# Nanobody design against an AraC family regulator

The target is an AraC family transcriptional regulator from Bacillota, possibly a single domain of it.

Target sequence: MLRCFKNITGQSPFEYLKNYRLRNTAYMIKNTSDSINAICGLCGFDDHSYFSKAFKEAYGCSPRDFRK

Starting nanobody (both chains numbered sequentially): QVQLVETGGGLVQTGGSLRLSCKASGRDVSRYSMGWFRQAPGKERDFVAKISSSGSTTTYADSVKGRFTISRDNASNMVYLLMNNLKPEDTAVYYCAATWDMKTTLVYPEFFDYWGQGTQVTVSS

Backbone model:
């Protein structure tokens, strides 16, 4: 983690990176027509099953439903 | 896709109050978390407050807790920051920002997708 931790949640560097990658996928899902699988890889997720689970935990719905 | 416009900045005496407003427009704006950040000259853009899309969850920087209140009105797509007991260290350009709701609390500028132009708040001693 290169940034000095100035957050009130105590978020770890690992959680920060995961959430940053998830935010990038959400942005691309809403603003591009790229496939969910392509977005997953472009944003740094190696495992599509892990990505789908993590995305649902963070946003409350699947990546496909989020696009709707 | 989302446009944000801040108003309500100005010059105020120490101990005074201001209310900032942010008008959000665009698709699905009521589904976004909204936040306020501020940037003093020569400093990084710092977190001030954040409110969830429903308005049910708020988060504040420690430096403003008890003095500032974030609120929103989804019927008018407005977000407000009520600033009480202002201090000279609150002097900054204040920015409204938006990002899709996440269950974790995001307080870093790089997590916000859309930004307003900023409004200046100056607190005189």
């Amino acid at each position: 983690m290169l940034r000095c931790f100035k957050n009130i949640t105590g978020q770890s560097p690992f959680e920060y990176l995961k959430n940053y990658r998830l935010r990038n996928t959400a942005y691309m899902i809403k603003n591009t027509s790229d496939s969910i699988n392509a977005i997953c890889g472009l944003c740094g997720f190696d495992d599509h099953s892990y990505f789908s689970k993590a995305f649902k935990e963070a946003y409350g719905c699947s990546p496909r439903d989020f696009r709707k | 896709q989302v446009q944000l416009v801040e108003t309500g900045g100005g010059l105020v005496q120490t101990g005074g109050s201001l209310r900032l407003s942010c008008k959000a427009s665009g698709r699905d704006v009521s589904r976004y978390s909204m936040g306020w950040f501020r940037q003093a000259p020569g400093k990084e853009r710092d977190f001030v407050a954040k409110i969830s899309s429903s308005g049910s969850t708020t988060t504040y920087a420690d430096s403003v807790k008890g003095r500032f209140t974030i609120s929103r009105d989804n019927a008018s797509n407005m977000v407000y920051l009520l600033m009480n007991n202002l201090k000279p260290e609150d002097t900054a350009v204040y920015y409204c920002a938006a990002t899709w709701d996440m269950k974790t609390t995001l307080v870093y500028p790089e997590f916000f997708d859309y930004w307003g132009q900023g409004t200046q708040v100056t607190v005189s001693s």

All structures and binding outcomes here are predictions from modelled interfaces, not measurements.

## The CDR3 loop

The predicted interaction between the target and the D113N variant suffers. The binder's Asp113 forms a salt bridge with target Arg23 and rests against Tyr27, whereas the variant cannot be placed reliably. Asparagine probably gives up the charge pairing without adding nonpolar surface in return. The starting design remains the baseline.

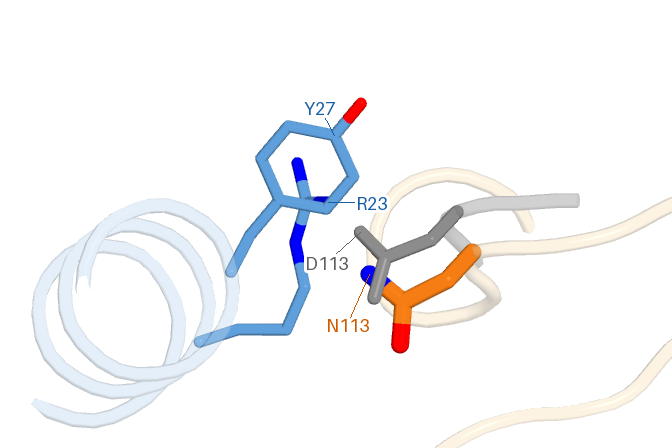
D113N beside target Arg23 and Tyr27, with the old side chain gray, the new one orange and target residues blue. Each close-up shows one of several predicted models, with close polar atoms joined by dashes; a bond that most other predictions lack is treated as absent in the text.

Predicted binding after T99I+D101P+T105D is stronger. Ile99 has no steady target contact, Pro101 only grazes target Ala58 and Tyr59, and Asp105 lies more loosely against Thr9 than threonine does. Elsewhere, the binder's Tyr108 gains packing on target Ile8 and its Phe111 backbone hydrogen-bonds to Arg23, while Glu110 stops packing on Tyr16. The benefit may come from loop shape, but no single mutation can be credited. All three enter the baseline.

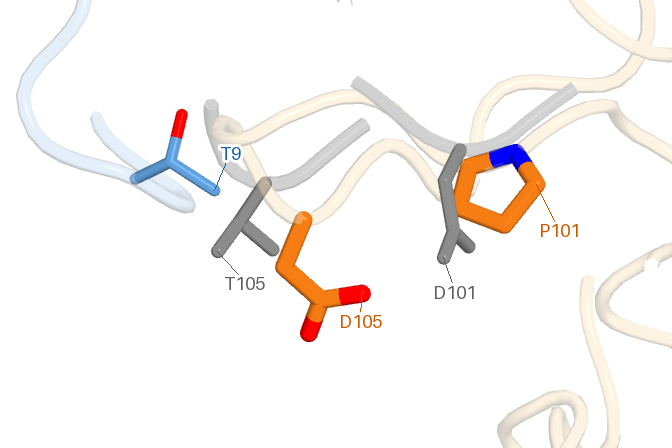
T105D and D101P, with target Thr9.

Here L106P raises predicted binding substantially. Leu106 only brushes target Gln11, and proline makes no lasting contact. The binder's Tyr108 trades its packing on target Ile8 for a hydrogen bond to the Thr9 backbone. Proline restricts backbone rotation, so it may hold CDR3 in a shape that suits the target. L106P is carried forward.

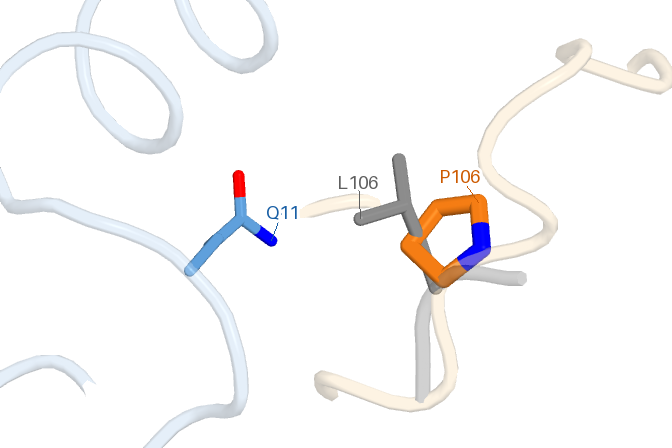
L106P near target Gln11.

## The aromatic surfaces of the target helices

For the E110Y+F111W+F112I variant, we'd expect binding to be much weaker than the baseline's. The binder's Glu110 hydrogen-bonds to target Tyr16 and packs on Tyr20, Phe111 nestles among Tyr16, Asn19, Tyr20 and Arg23, and Phe112 skims Arg23. The variant has no dependable pose. Two larger side chains may crowd this patch, though their effects cannot be separated. The baseline stands.

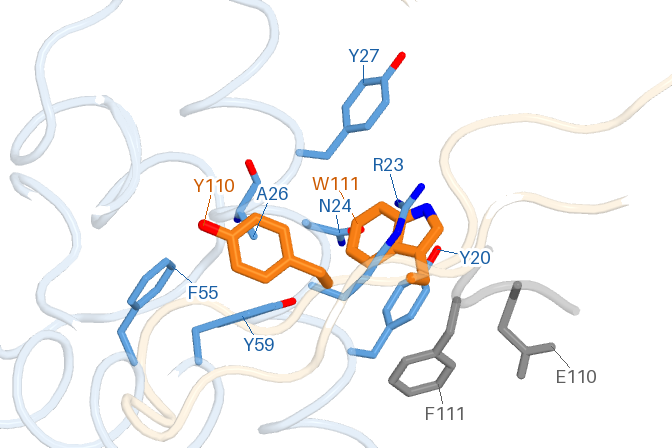
F111W and E110Y laid onto the baseline's pose, with target residues including Tyr20, Arg23 and Tyr27.

It seems that W100D+P101A+E110Y, placed in the baseline, is very unfavorable to predicted binding. The binder's Trp100 lies against target Lys30, Tyr59 and Phe66, a broad surface that a small, charged aspartate is unlikely to cover. The lightly contacting Pro101 and the hydrogen-bonding Glu110 change too, so the cause is unclear. No reliable pose emerges, and the mutations are dropped.

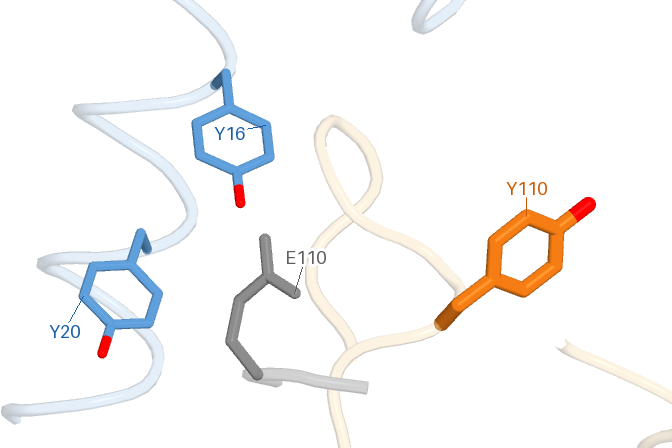
E110Y laid onto the baseline's pose, with target Tyr16 and Tyr20.

The modelled interaction between the target and the D113F variant benefits. Phenylalanine gives up the salt bridge but packs on target Arg23, Ala26 and Tyr27, suggesting that nonpolar coverage is worth more here than charge pairing. The binder's Tyr114 moves from target Tyr27 to Asn31, its Gln1 hydrogen-bonds to the Lys30 backbone, and its Glu110 backbone bonds to Arg23. This variant becomes the baseline.

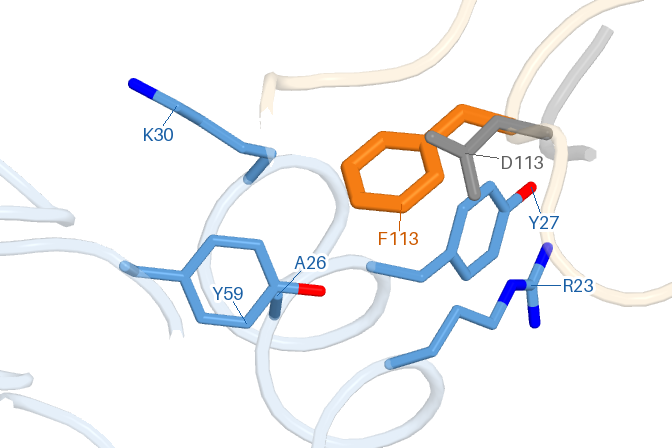
D113F among target Arg23, Ala26, Tyr27, Lys30 and Tyr59.

Predicted binding after R27K+F111H+F112M is far weaker. The binder's Arg27, in CDR1, hardly reaches target Lys68, while Phe111 fills its patch and the Phe112 backbone hydrogen-bonds to Arg23. The variant cannot be docked with confidence. A smaller, more polar histidine may pack poorly at 111, but the other mutations could contribute. None is kept.

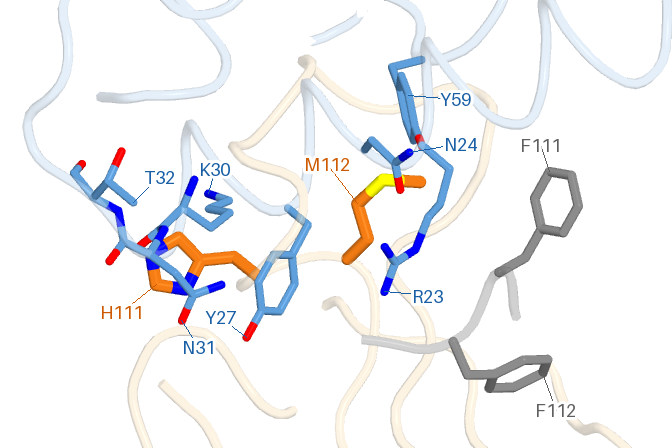
F111H and F112M laid onto the baseline's pose, with target residues including Arg23, Tyr27 and Tyr59.

Here W100Y sharply lowers predicted binding, leaving no trustworthy pose. Tryptophan's two fused rings span target Lys30, Tyr59 and Phe66. Tyrosine's single ring probably covers too little of that surface, so being aromatic does not appear to be enough. Trp100 stays.

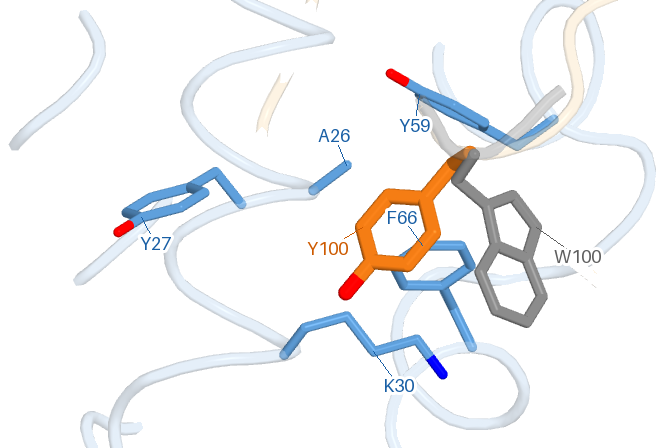
W100Y laid onto the baseline's pose, with target residues including Lys30, Tyr59 and Phe66.

## The rim near target Tyr16 and Asn19

For the Y108R variant, we'd expect binding to be stronger than the baseline's. The binder's Tyr108 packs on target Tyr16, whereas arginine settles on no target residue. The contacts do not explain the gain, although a charged side chain is generally comfortable facing solvent. Y108R joins the baseline.

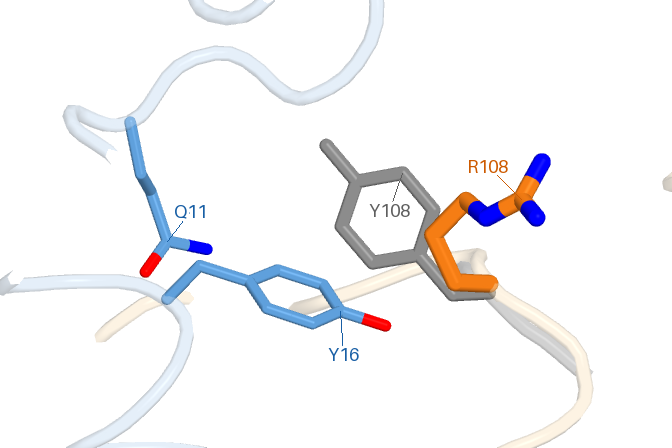
Y108R near target Gln11 and Tyr16.

T104S appears inconsequential for predicted binding. Threonine and serine both make only glancing contact with target Asn19, so the removed methyl group probably does little at the interface. The baseline keeps Thr104.

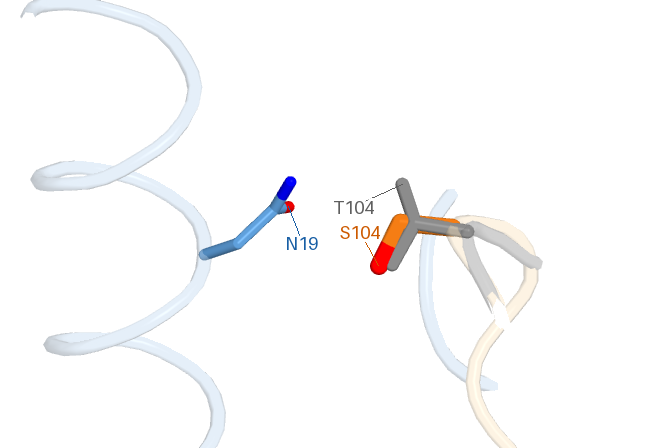
T104S beside target Asn19.

## The helical face from target Tyr16 to Asn31

The predicted interaction between the target and the E110N+F111L+Y114T variant suffers heavily, and its placement is uncertain. In the baseline, Glu110 and Phe111 cover target Tyr16 and Tyr20, while Tyr114 packs on and hydrogen-bonds to Asn31. Each replacement is smaller and may fall short of its partners, though their shares of the loss are unknown. The baseline is unchanged.

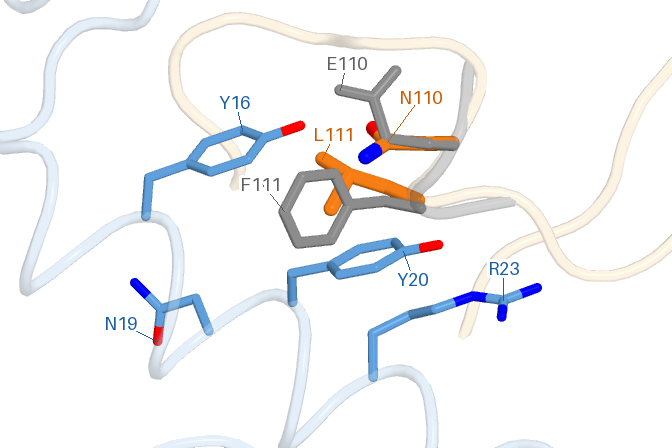
F111L and E110N laid onto the baseline's pose, with target Tyr16, Asn19, Tyr20 and Arg23.

Computed binding after F113Y is much weaker, with no convincing pose. The binder's Phe113 sits against target Arg23, Ala26 and Tyr27. Tyrosine adds only a hydroxyl, which may lack room or a hydrogen-bond partner there. Phe113 is retained.

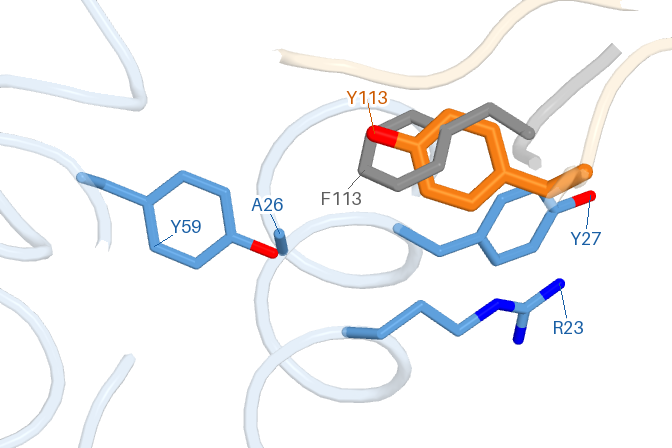
F113Y laid onto the baseline's pose, with target Arg23, Ala26, Tyr27 and Tyr59.

Here M102F greatly lowers predicted binding. The binder's Met102 fits against target Asn19 and Tyr59, while the variant finds no reliable placement. A slender, flexible chain can probably adapt to this space where a rigid ring cannot. Met102 stays.

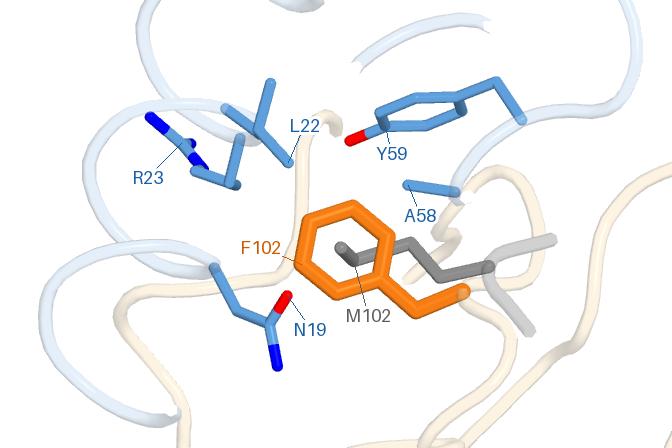
M102F laid onto the baseline's pose, with target residues including Asn19, Leu22 and Tyr59.

For the Y114F variant, we'd expect binding to be weaker than the baseline's. Phenylalanine still packs on target Asn31 but loses tyrosine's hydrogen bond to it. The hydroxyl evidently helps here, where it has a polar partner, and Tyr114 is kept.

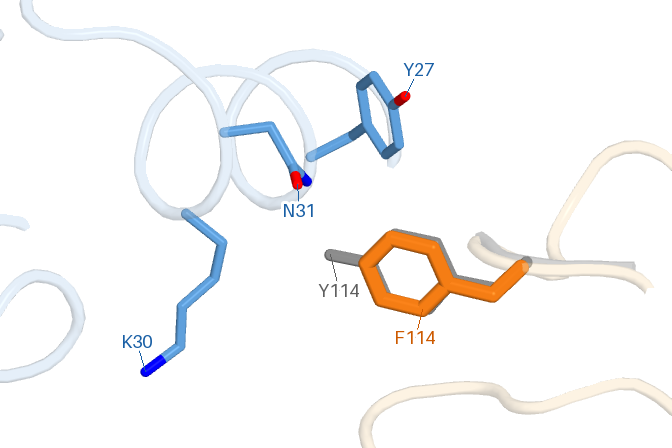
Y114F near target Tyr27, Lys30 and Asn31.

It seems that F113M is unfavorable to predicted binding. Methionine preserves the packing on target Ala26 and Tyr27 but not on Arg23. A flat ring probably covers the arginine side chain better than a thin one can. The baseline keeps Phe113.

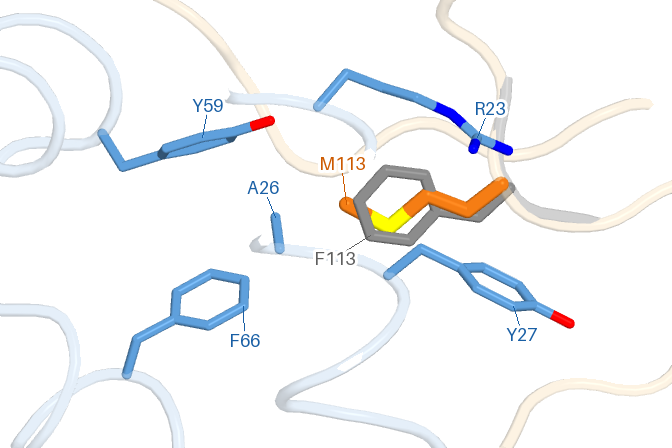
F113M with target residues including Arg23, Ala26 and Tyr27.

## The loop beside target Ala58

The modelled interaction between the target and the P101M variant suffers greatly. Both side chains only graze target Ala58 and Tyr59, and the binder's Gln1 even gains a backbone hydrogen bond to Asn31. Contacts do not account for the loss, but proline may brace the loop between Trp100 and Met102. Pro101 remains.

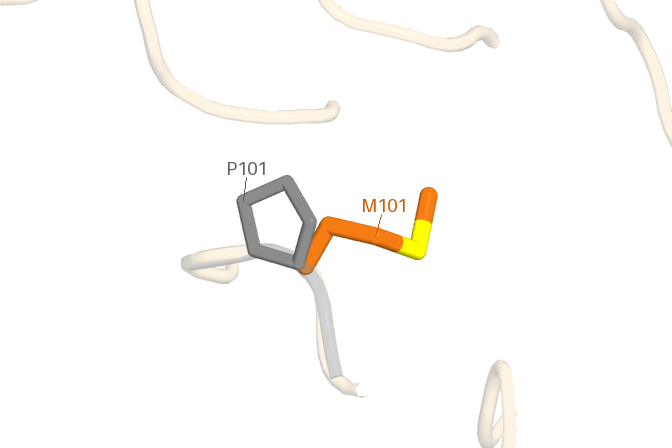
P101M, with no target residue close enough to be drawn.

Predicted binding after K103H+T104Y+F111V is far weaker, and the pose is unresolved. The binder's Lys103 forms a salt bridge with target Glu57, packs on Ala58 and shares a backbone hydrogen bond with it, while Thr104 just reaches Asn19. Mostly neutral histidine may lose the salt bridge, tyrosine adds bulk, and valine may underfill the Phe111 patch. These effects are not separable, and the mutations are discarded.

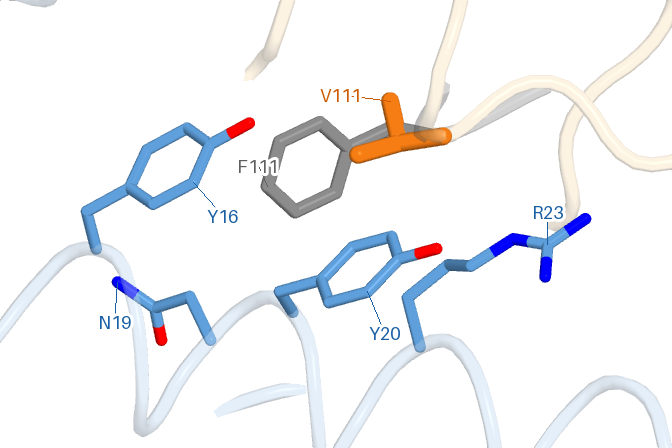
F111V laid onto the baseline's pose, with target Tyr16, Asn19, Tyr20 and Arg23.

## What the target wants from a binder

The best design carries T99I+D101P+T105D+L106P+Y108R+D113F. It is predicted to bind far better than the starting nanobody, with a confidently modelled interface.

Final sequence: QVQLVETGGGLVQTGGSLRLSCKASGRDVSRYSMGWFRQAPGKERDFVAKISSSGSTTTYADSVKGRFTISRDNASNMVYLLMNNLKPEDTAVYYCAAIWPMKTDPVRPEFFFYWGQGTQVTVSS

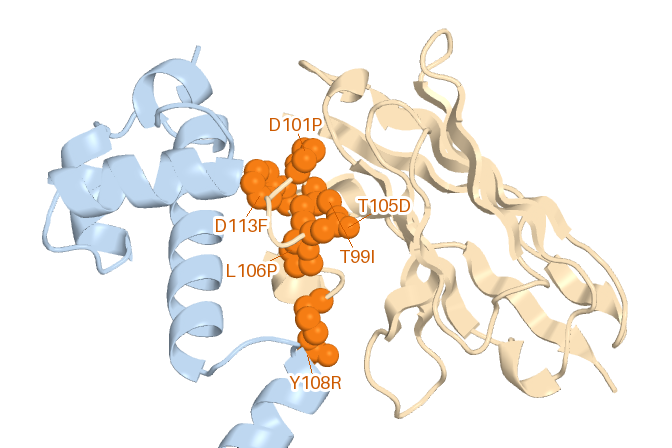
The final complex, with the target pale blue, the binder pale orange and side chains that differ from the start as orange spheres.

The predictions favor a CDR3 that lays closely fitting, mostly nonpolar side chains across the target's helices. The binder's Trp100 covers target Lys30, Tyr59 and Phe66, flexible Met102 fits against Asn19 and Tyr59, and Phe113 lies on Arg23, Ala26 and Tyr27. The binder's Phe111 packs among target Tyr16, Asn19, Tyr20 and Arg23. Every variant replacing it fares much worse, though always with other mutations present.

Polar groups are favored where they have partners: binder Tyr114 with target Asn31 and, on less direct evidence, Glu110 with Tyr16 and Lys103 with Glu57. Prolines at 101 and 106 are preferred despite little contact, possibly for loop shape. At the rim, arginine is favored over tyrosine at 108, and either threonine or serine serves at 104.

The predictions argue against a smaller ring at 100, a rigid ring at 102, an added hydroxyl or a thinner side chain at 113, and removal of the hydroxyl at 114.